# Designing an antibody against a DUF551 domain-containing protein

The target is a DUF551 domain-containing protein: MSGWIKVSGTEDVPIGEWLVIMANGKKGFCEVNKTRNGTIAVINGHFYFDLAPVIAYHALPTYEEEINNG

The starting binder is an antibody Fv: VH: QVQLVQSGAEVKKPGSSVKVSCRASGGSIDDYLISWVRQAPGQGLEWMGGIFPGVDYIHYAQKFQGRVTITADASTSTAYMELSSLRSEDTAVYYCARYESEFDEETGEPLEEKDYWGQGTLVTVSS VL: AIRMTQSPSSVSASVGDRVTITCRASQSIDDQLAWYQQKPGKAPKLLIYSASSLQSGVPSRFSGSGSGTDFTLTISSLQPEDFATYYCQQDYSNPLTFGPGTKVDIK

Co-folded model of the target and the binder:
């Protein structure tokens, strides 16, 4: 599992957009935000009040090819 | 094409343990959740737990916590489920299942979800 | 753990009938629900994922709907090969849980 960062707690995933693996085996896109009331995540369009379902994350693919051509 | 092949049927005495194997052909098991599901005769499906080997994740259903051990061996593409302290109510068919939820790495679009099930292993516990 | 229920527990139907099976979750699971078909002596077969997405190779007479807590599986015109037991399963959170099943029998 090259490039995947394992997580053991809900605060381990940084703010931003990530690829994630969830505990139920689903993979997807995750947007992580932090608020005064804690971490909020949107994973594949589903809203979560924490990151407890997330077991690993990975950087998004880059668009370096798009920049270089453009 | 993925196939999951399980070990053969077993007859066990109360108080003993059983270890069922599940070998995947046509791919690594490290990249997927492998679940164990049992079904007692005439009864419904019961999830026992699962393992995601590539990220060292294991979860056991509370009912089986302390009696079940799920492991994986990537070199042989094989997962194992061991259930200890067997009782007659543990008589069931035990299934392994591999869940696939992939995405297009370039676009990030979710791909079709798929699962694959082993043929089942009958474990009979009798005195 | 999220408790799943199904209704009815069994149904007797004739070839060509429309059959509707319902599934209810003890809390919102958004659309994170699968439907499985199981025939005697066989492993379950995935029919529908994400509440309404039809698995490849599954006949179009099968459909799923719902979100939140209430879900349905519909077979628009029952065929002889559809006599089986049907299970819903939530995959919203661990532990994963199945409904108790609905047996569809020949009337």
């Amino acid at each position: 599992m090259s490039g995947w960062i394992k997580v053991s707690g809900t605060e381990d995933v940084p703010i931003g957009e990530w690829l994630v693996i969830m505990a139920n085996g689903k993979k997807g896109f995750c947007e992580v935000n932090k608020t005064r009331n804690g971490t909020i995540a949107v994973i594949n369009g589903h809203f979560y009040f924490d990151l407890a379902p997330v077991i690993a994350y990975h950087a998004l693919p880059t668009y370096e090819e798009e920049i270089n051509n453009g | 094409q993925v196939q999951l092949v399980q070990s053969g049927a077993e007859v066990k005495k109360p108080g003993s343990s059983v270890k069922v194997s599940c070998r995947a052909s046509g791919g690594s098991i490290d990249d997927y959740l492998i679940s164990w599901v049992r079904q007692a005769p005439g009864q419904g499906l019961e999830w026992m737990g699962g393992i995601f080997p590539g990220v060292d994740y294991i979860h056991y259903a509370q009912k089986f916590q302390g009696r079940v051990t799920i492991t994986a061996d990537a070199s042989t593409s094989t997962a194992y489920m061991e259930l200890s302290s067997l009782r007659s109510e543990d008589t069931a068919v035990y299934y392994c299942a591999r869940y696939e939820s992939e995405f297009d790495e370039e676009t990030g679009e979710p791909l079709e979800e798929k699962d694959y099930w082993g043929q089942g292993t009958l474990v009979t516990v009798s005195s | 753990a999220i408790r799943m229920t199904q209704s009815p527990s069994s149904v007797s139907a004739s070839v060509g009938d429309r059959v509707t099976i319902t599934c209810r979750a003890s809390q919102s699971i958004d659309d994170q629900l699968a439907w499985y078909q199981q025939k005697p002596g066989k492993a379950p077969k995935l029919l529908i994922y994400s509440a309404s997405s039809l698995q490849s190779g599954v006949p179009s007479r099968f459909s799923g709907s719902g979100s939140g807590t209430d879900f349905t599986l519909t077979i628009s015109s029952l065929q002889p090969e559809d006599f089986a037991t049907y299970y819903c399963q939530q995959d919203y959170s661990n532990p994963l849980t199945f409904g108790p099943g609905t047996k569809v029998d020949i009337k």

Every structure here is modelled, and every verdict on binding is a prediction, not a measurement. H: and L: mark the binder's heavy and light chains, numbered sequentially; unprefixed residues belong to the target.

The starting design sits over the target's Ala23–Lys27 stretch. CDR-H2 covers Ile21 and Ile55 and reaches Lys6, CDR-H3 lies against Leu19, Lys26 and Lys27, and the light chain meets Asn24, Lys26, His46 and Tyr48. Each candidate is compared with the baseline, the best design so far.

## Candidate 1

Problem: H:Glu102 forms a salt bridge with Lys27. What does the shorter acid of H:Glu102→Asp do?

Solution: Predicted binding is essentially unchanged, and the baseline stays. Aspartate only grazes Lys27, and H:Phe52 loses its packing there, suggesting that this salt bridge contributes little.

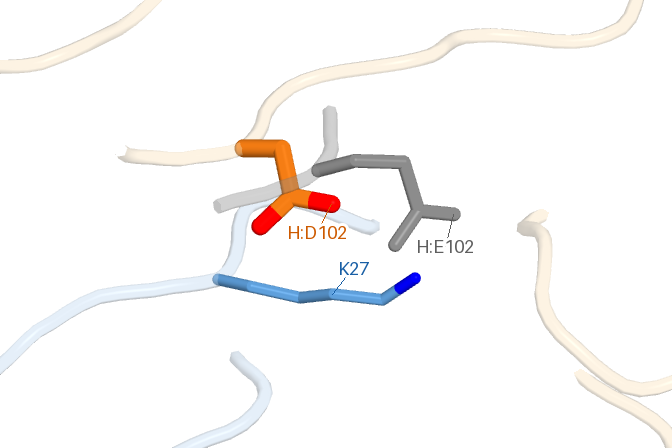
H:Glu102→Asp beside Lys27, with the old side chain gray, the new orange and the target blue. The close-ups each come from a single predicted structure, whose polar contacts are dashed; only those that persist from model to model count as bonds in the text.

## Candidate 2

Problem: H:Asp31 packs against Met1 and hydrogen-bonds to Lys27 through its backbone. How does H:Asp31→Ile fare?

Solution: It is predicted to impair binding. The backbone bond survives, but the Met1 contact goes. H:Val55 trades Ile55 for Trp4 and Lys6, and H:Asp56 loses its salt bridge, so the cost may come from unsettling CDR-H2.

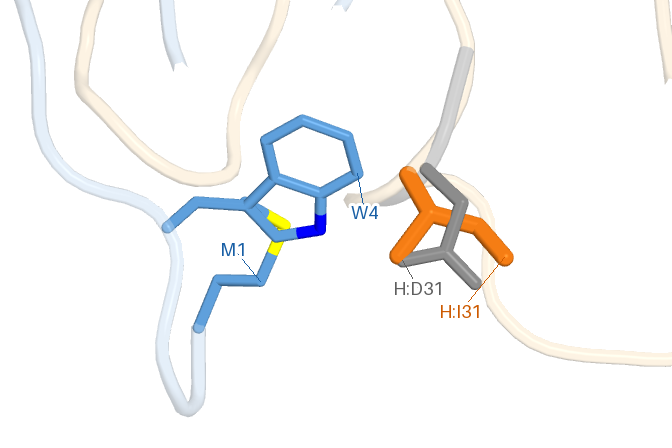
H:Asp31→Ile near Met1 and Trp4, with the old binder laid onto the new pose.

## Candidate 3

Problem: L:Asp91 packs against Lys26, forms a salt bridge with it, and bonds to Asn24 through its backbone. What follows from L:Asp91→Asn?

Solution: A weaker binder is expected. Only the backbone bond remains. H:Tyr99 gains a hydrogen bond to Lys26, but a neutral partner apparently cannot replace the charge.

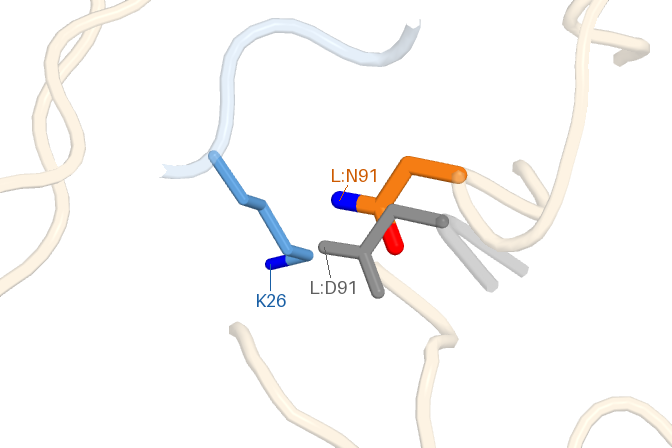
L:Asp91→Asn beside Lys26.

## Candidate 4

Problem: H:Asp31 touches Met1 and Lys27, H:Leu33 rests on Asn24 and Gly25, and H:Val55 on Ile55 and Ala56. What about H:Asp31→Lys, H:Leu33→Phe and H:Val55→Phe together?

Solution: The combination is computed to be strongly unfavorable, with no reliable pose. Crowding by the rings or repulsion from Lys27 is plausible, but neither is isolated.

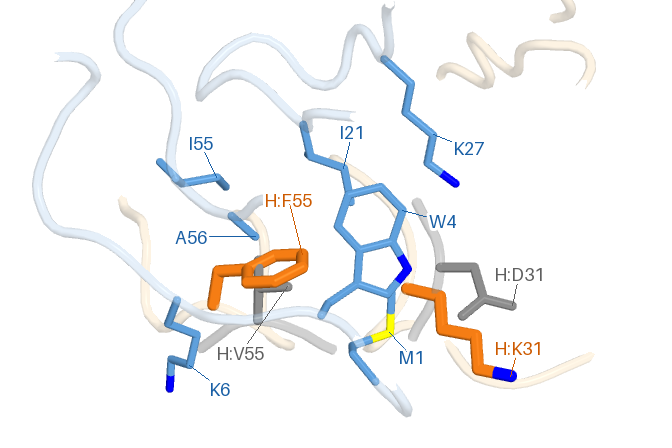
H:Val55→Phe and H:Asp31→Lys near Met1, Lys27, Ile55 and Ala56.

## Candidate 5

Problem: L:Asn94 packs against Ala23 and hydrogen-bonds to its backbone. How does L:Asn94→Phe compare?

Solution: Binding is predicted to weaken, and the placement becomes uncertain. Phenylalanine's side chain cannot make that hydrogen bond and may be too large for this loop.

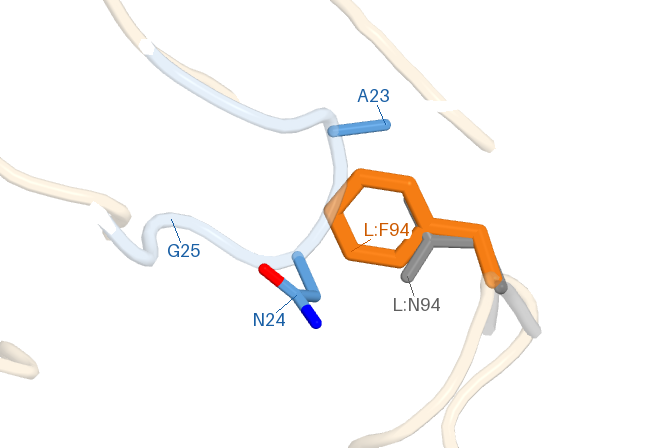
L:Asn94→Phe laid onto the earlier pose, near Ala23, Asn24 and Gly25.

## Candidate 6

Problem: H:Val55 covers Ile55 and Ala56, H:Thr107 has no lasting contact, and L:Asp91 pairs with Lys26. What do H:Val55→Thr, H:Thr107→Ala and L:Asp91→Tyr do?

Solution: They are predicted to impair binding severely, leaving no dependable pose. Losing the acid is a likely contributor, given candidate 3, although threonine also brings polarity to a hydrophobic patch.

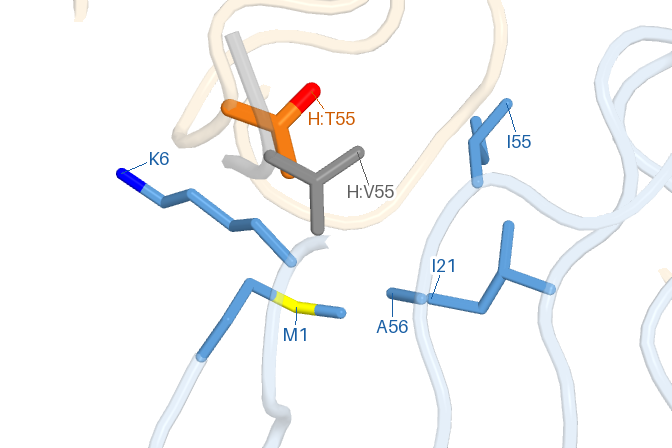
H:Val55→Thr laid onto the earlier pose, near Ile21, Ile55 and Ala56.

## Candidate 7

Problem: H:Tyr99 lies on Gly25 and Lys26, H:Pro110 brushes Asn44, and L:Asp30 hydrogen-bonds to His46. What comes of H:Tyr99→Leu, H:Pro110→Leu and L:Asp30→Lys?

Solution: This candidate is expected to be a weaker binder. H:Leu99 only skims Asn24, H:Leu110 finds no steady partner, and L:Lys30 grazes Phe47. The H:Glu102 salt bridge also goes. Thinner contact may explain the result, without singling out a mutation.

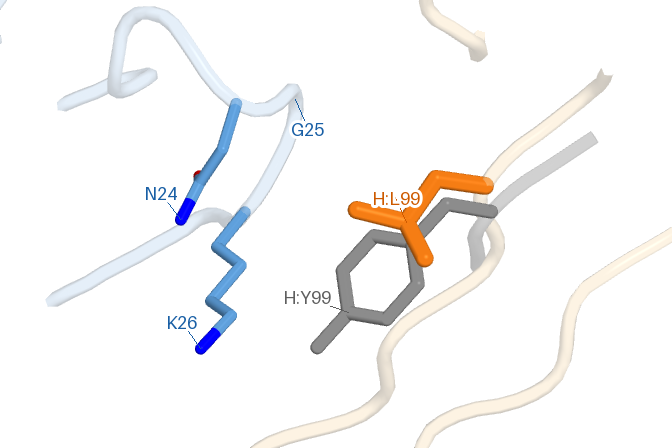
H:Tyr99→Leu beside Asn24, Gly25 and Lys26.

## Candidate 8

Problem: H:Asp56 forms a salt bridge with Lys6, while H:Pro110 and L:Asp31 lightly touch Asn44 and His46, respectively. How do H:Asp56→Asn, H:Pro110→Leu and L:Asp31→Arg fare?

Solution: Predicted binding falls sharply, and no clear pose emerges. The binder becomes more positive against a lysine-bearing face, which could be responsible.

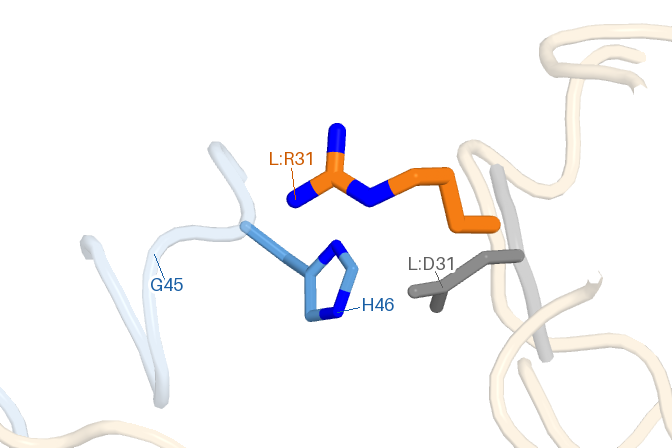
L:Asp31→Arg near Gly45 and His46.

## Candidate 9

Problem: L:Asp31 brushes His46, L:Asp91 holds Lys26, and L:Leu96 grazes Asn24. What happens with L:Asp31→Gln, L:Asp91→Tyr and L:Leu96→Asn?

Solution: A much weaker binder is expected, with no trustworthy placement. Again Lys26 is denied its acidic partner, though the other mutations may share the blame.

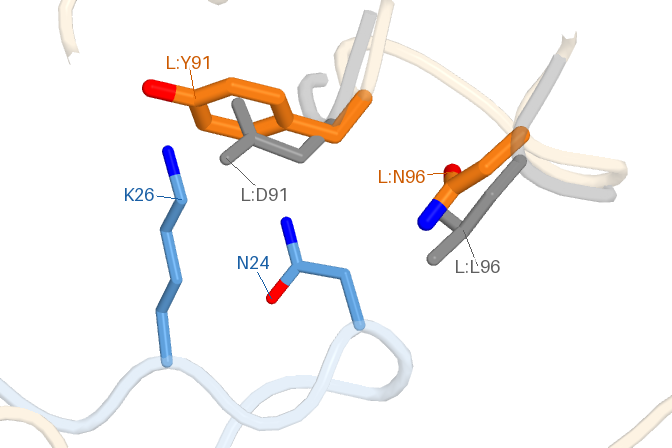
L:Asp91→Tyr and L:Leu96→Asn laid onto the earlier pose, near Asn24 and Lys26.

## Candidate 10

Problem: H:Tyr57 packs against Ala23 and Ile55, L:Asp91 pairs with Lys26, and L:Asn94 bonds to Ala23. What is the effect of H:Tyr57→Lys, L:Asp91→Glu and L:Asn94→Gly?

Solution: The set is computed to be highly unfavorable, and the pose is unresolved. Both side chains flanking Ala23 are replaced, so this says little about glutamate alone.

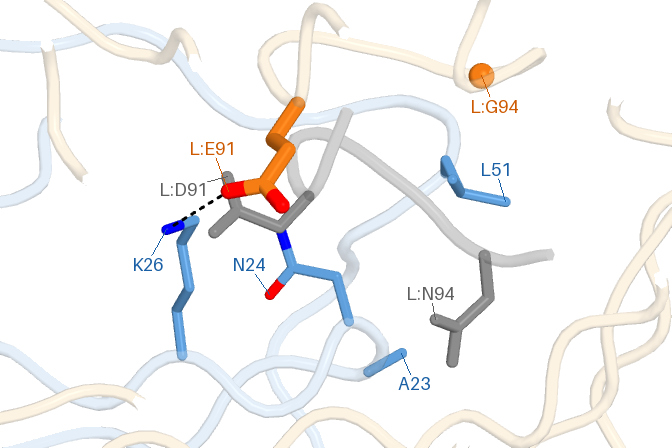
L:Asp91→Glu and L:Asn94→Gly near Ala23, Asn24, Lys26 and Leu51.

## Candidate 11

Problem: H:Phe103 rests on Leu19 and Lys27. What does H:Phe103→Lys do?

Solution: This mutation alone is predicted to impair binding greatly, with no convincing pose. The ring probably shields Leu19 and the hydrocarbon stem of Lys27, whereas lysine brings a like charge and less nonpolar surface.

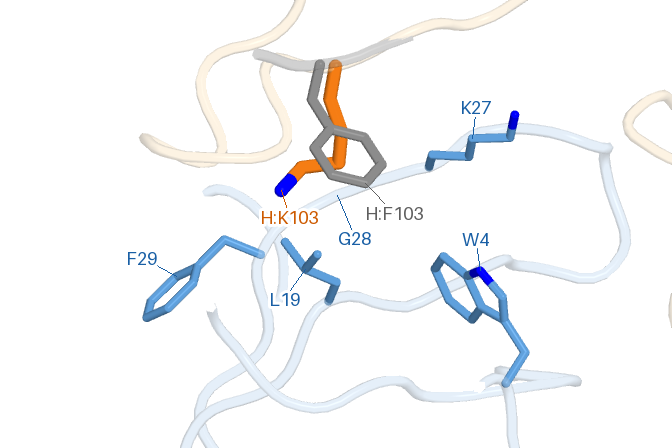
H:Phe103→Lys among Trp4, Leu19, Lys27, Gly28 and Phe29.

## Candidate 12

Problem: H:Gly108 makes only glancing contact with Phe29. How does H:Gly108→Leu compare?

Solution: It is predicted to improve binding and becomes the baseline. Leucine packs against Phe29, probably burying aromatic surface that glycine, having no side chain, leaves uncovered.

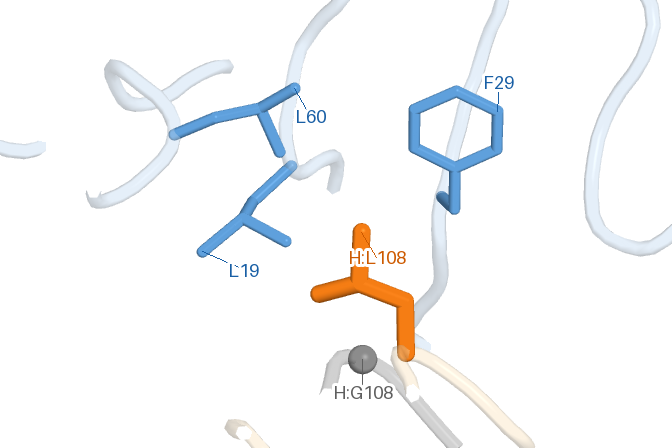
H:Gly108→Leu near Leu19, Phe29 and Leu60.

## Candidate 13

Problem: H:Phe52 sits in the patch around Ile21, Gly25 and Ile55. What follows from H:Phe52→Ile?

Solution: The mutation is computed to be unfavorable. Isoleucine merely brushes that patch, and H:Asp31 loses Met1. Hydrophobicity alone seems insufficient; the broad ring likely fills the space better.

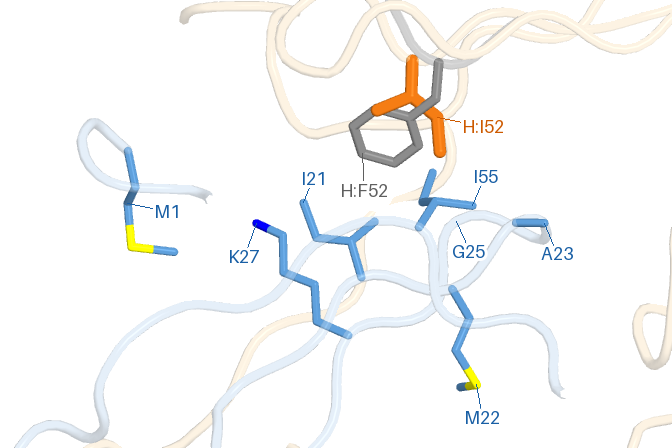
H:Phe52→Ile near Ile21, Gly25, Lys27 and Ile55.

## Candidate 14

Problem: H:Leu33 covers Asn24 and Gly25, and L:Asp91 pairs with Lys26. H:Ser101 packs against Lys26 and, in this baseline, hydrogen-bonds to the Lys27 backbone. What about H:Leu33→Gln, H:Ser101→Ile and L:Asp91→Asn?

Solution: Far weaker binding is expected, and no firm pose remains. All three alter contacts with the same short stretch, so their effects cannot be separated here.

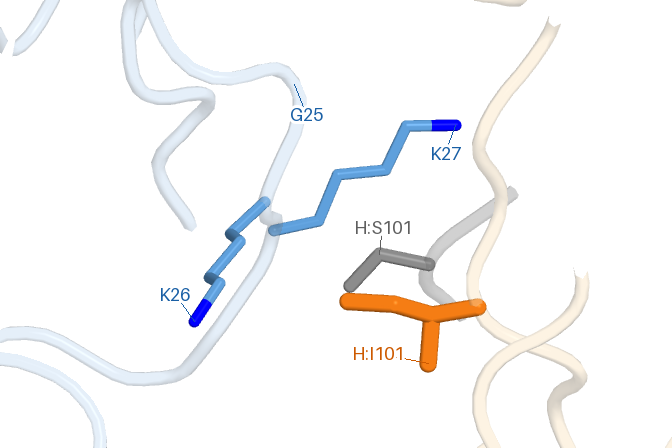
H:Ser101→Ile laid onto the earlier pose, near Gly25, Lys26 and Lys27.

## Candidate 15

Problem: H:Ser101 lies against Lys26 and the Lys27 backbone. What does H:Ser101→Ile do by itself?

Solution: It is predicted to impair binding severely, again without a reliable pose, so it could account for candidate 14 on its own. Isoleucine lacks the hydroxyl and probably crowds the target's backbone.

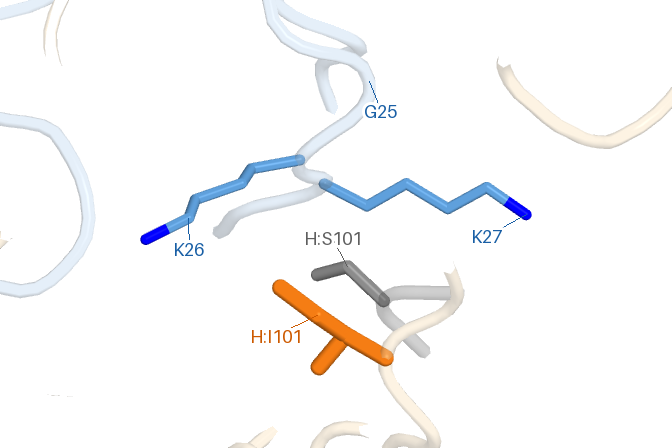
H:Ser101→Ile beside Gly25, Lys26 and Lys27.

## Candidate 16

Problem: H:Ile29 has no lasting contact, L:Asp30 now only skims His46 and Phe47, and L:Tyr92 packs against Tyr48. How do H:Ile29→Leu, L:Asp30→Ser and L:Tyr92→Lys fare?

Solution: This is expected to be a much stronger binder, and all three mutations join the baseline. L:Lys92 hydrogen-bonds to the Phe49 backbone, packs against Asp50 and Leu51, and makes a backbone-to-backbone bond with Ala52. L:Ser30 touches Asp50, while H:Leu29 still has no steady partner. Removing an acid and adding a base near Asp50 plausibly helps, although no mutation is tested alone.

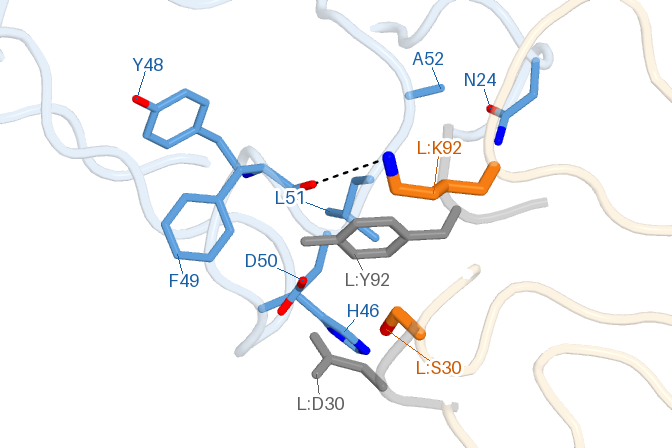
L:Tyr92→Lys and L:Asp30→Ser near His46, Tyr48, Phe49, Asp50, Leu51 and Ala52.

## Candidate 17

Problem: H:Tyr57 covers Ala23 and Ile55, H:Pro110 brushes Asn44, and L:Gln32 hydrogen-bonds to Lys26 and touches Leu51. What comes of H:Tyr57→Asp, H:Pro110→Tyr and L:Gln32→Trp?

Solution: The set is computed to be strongly unfavorable. H:Tyr110 packs against Lys26 and Asn44, and L:Trp32 against Met22, Asn24 and Ala52. However, H:Asp57 keeps only Ile55, and the glutamine's hydrogen bond and the salt bridges to Lys6 and Lys27 disappear. These losses apparently outweigh the added packing.

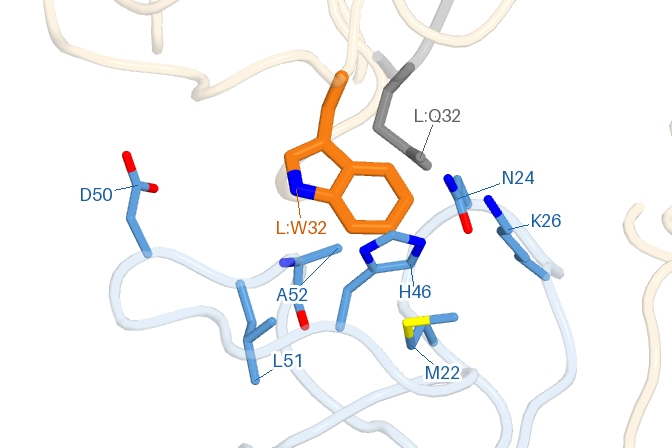
L:Gln32→Trp near Met22, Asn24, Lys26, Leu51 and Ala52.

## The best design

Candidate 16 is the overall best, carrying H:Ile29→Leu, H:Gly108→Leu, L:Asp30→Ser and L:Tyr92→Lys. It has a confidently modelled interface and is predicted to bind far more strongly than the starting design.

Its sequence: VH: QVQLVQSGAEVKKPGSSVKVSCRASGGSLDDYLISWVRQAPGQGLEWMGGIFPGVDYIHYAQKFQGRVTITADASTSTAYMELSSLRSEDTAVYYCARYESEFDEETLEPLEEKDYWGQGTLVTVSS VL: AIRMTQSPSSVSASVGDRVTITCRASQSISDQLAWYQQKPGKAPKLLIYSASSLQSGVPSRFSGSGSGTDFTLTISSLQPEDFATYYCQQDKSNPLTFGPGTKVDIK

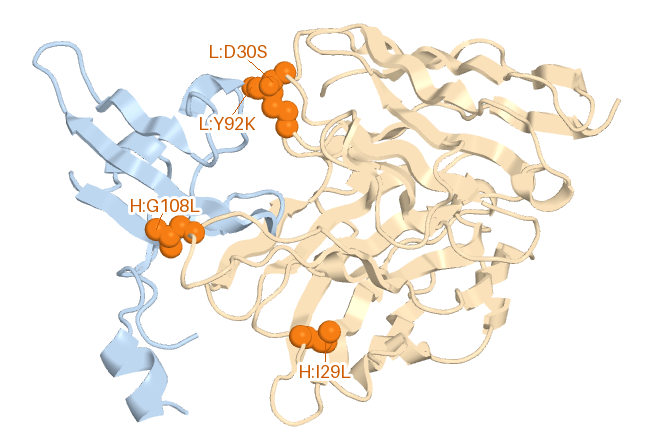
The final complex, with the target pale blue, the binder pale orange and the changed side chains as orange spheres.

## What this target wants

The predictions favor a close polar fit along Ala23–Lys27: an aspartate at L:91 for Lys26, a small hydroxyl at H:101 for the Lys27 backbone, and an amide at L:94 for the Ala23 backbone. H:Asp31 is also worth keeping, while H:102 accepts either acid.

Around this stretch they favor nonpolar cover, with rings at H:52 over Ile21 and Gly25 and at H:103 over Leu19. Leucine suits H:108, where it reaches Phe29 and, in the final model, Leu60. Near Phe49–Ala52, L:Lys92 with L:Ser30 is favored, on evidence from a combined change.

They argue against neutralizing L:91, putting a positive charge at H:103, shrinking H:52, or placing bulky hydrophobic side chains at H:101 and L:94. Extra packing appears most useful where it leaves the existing polar contacts intact.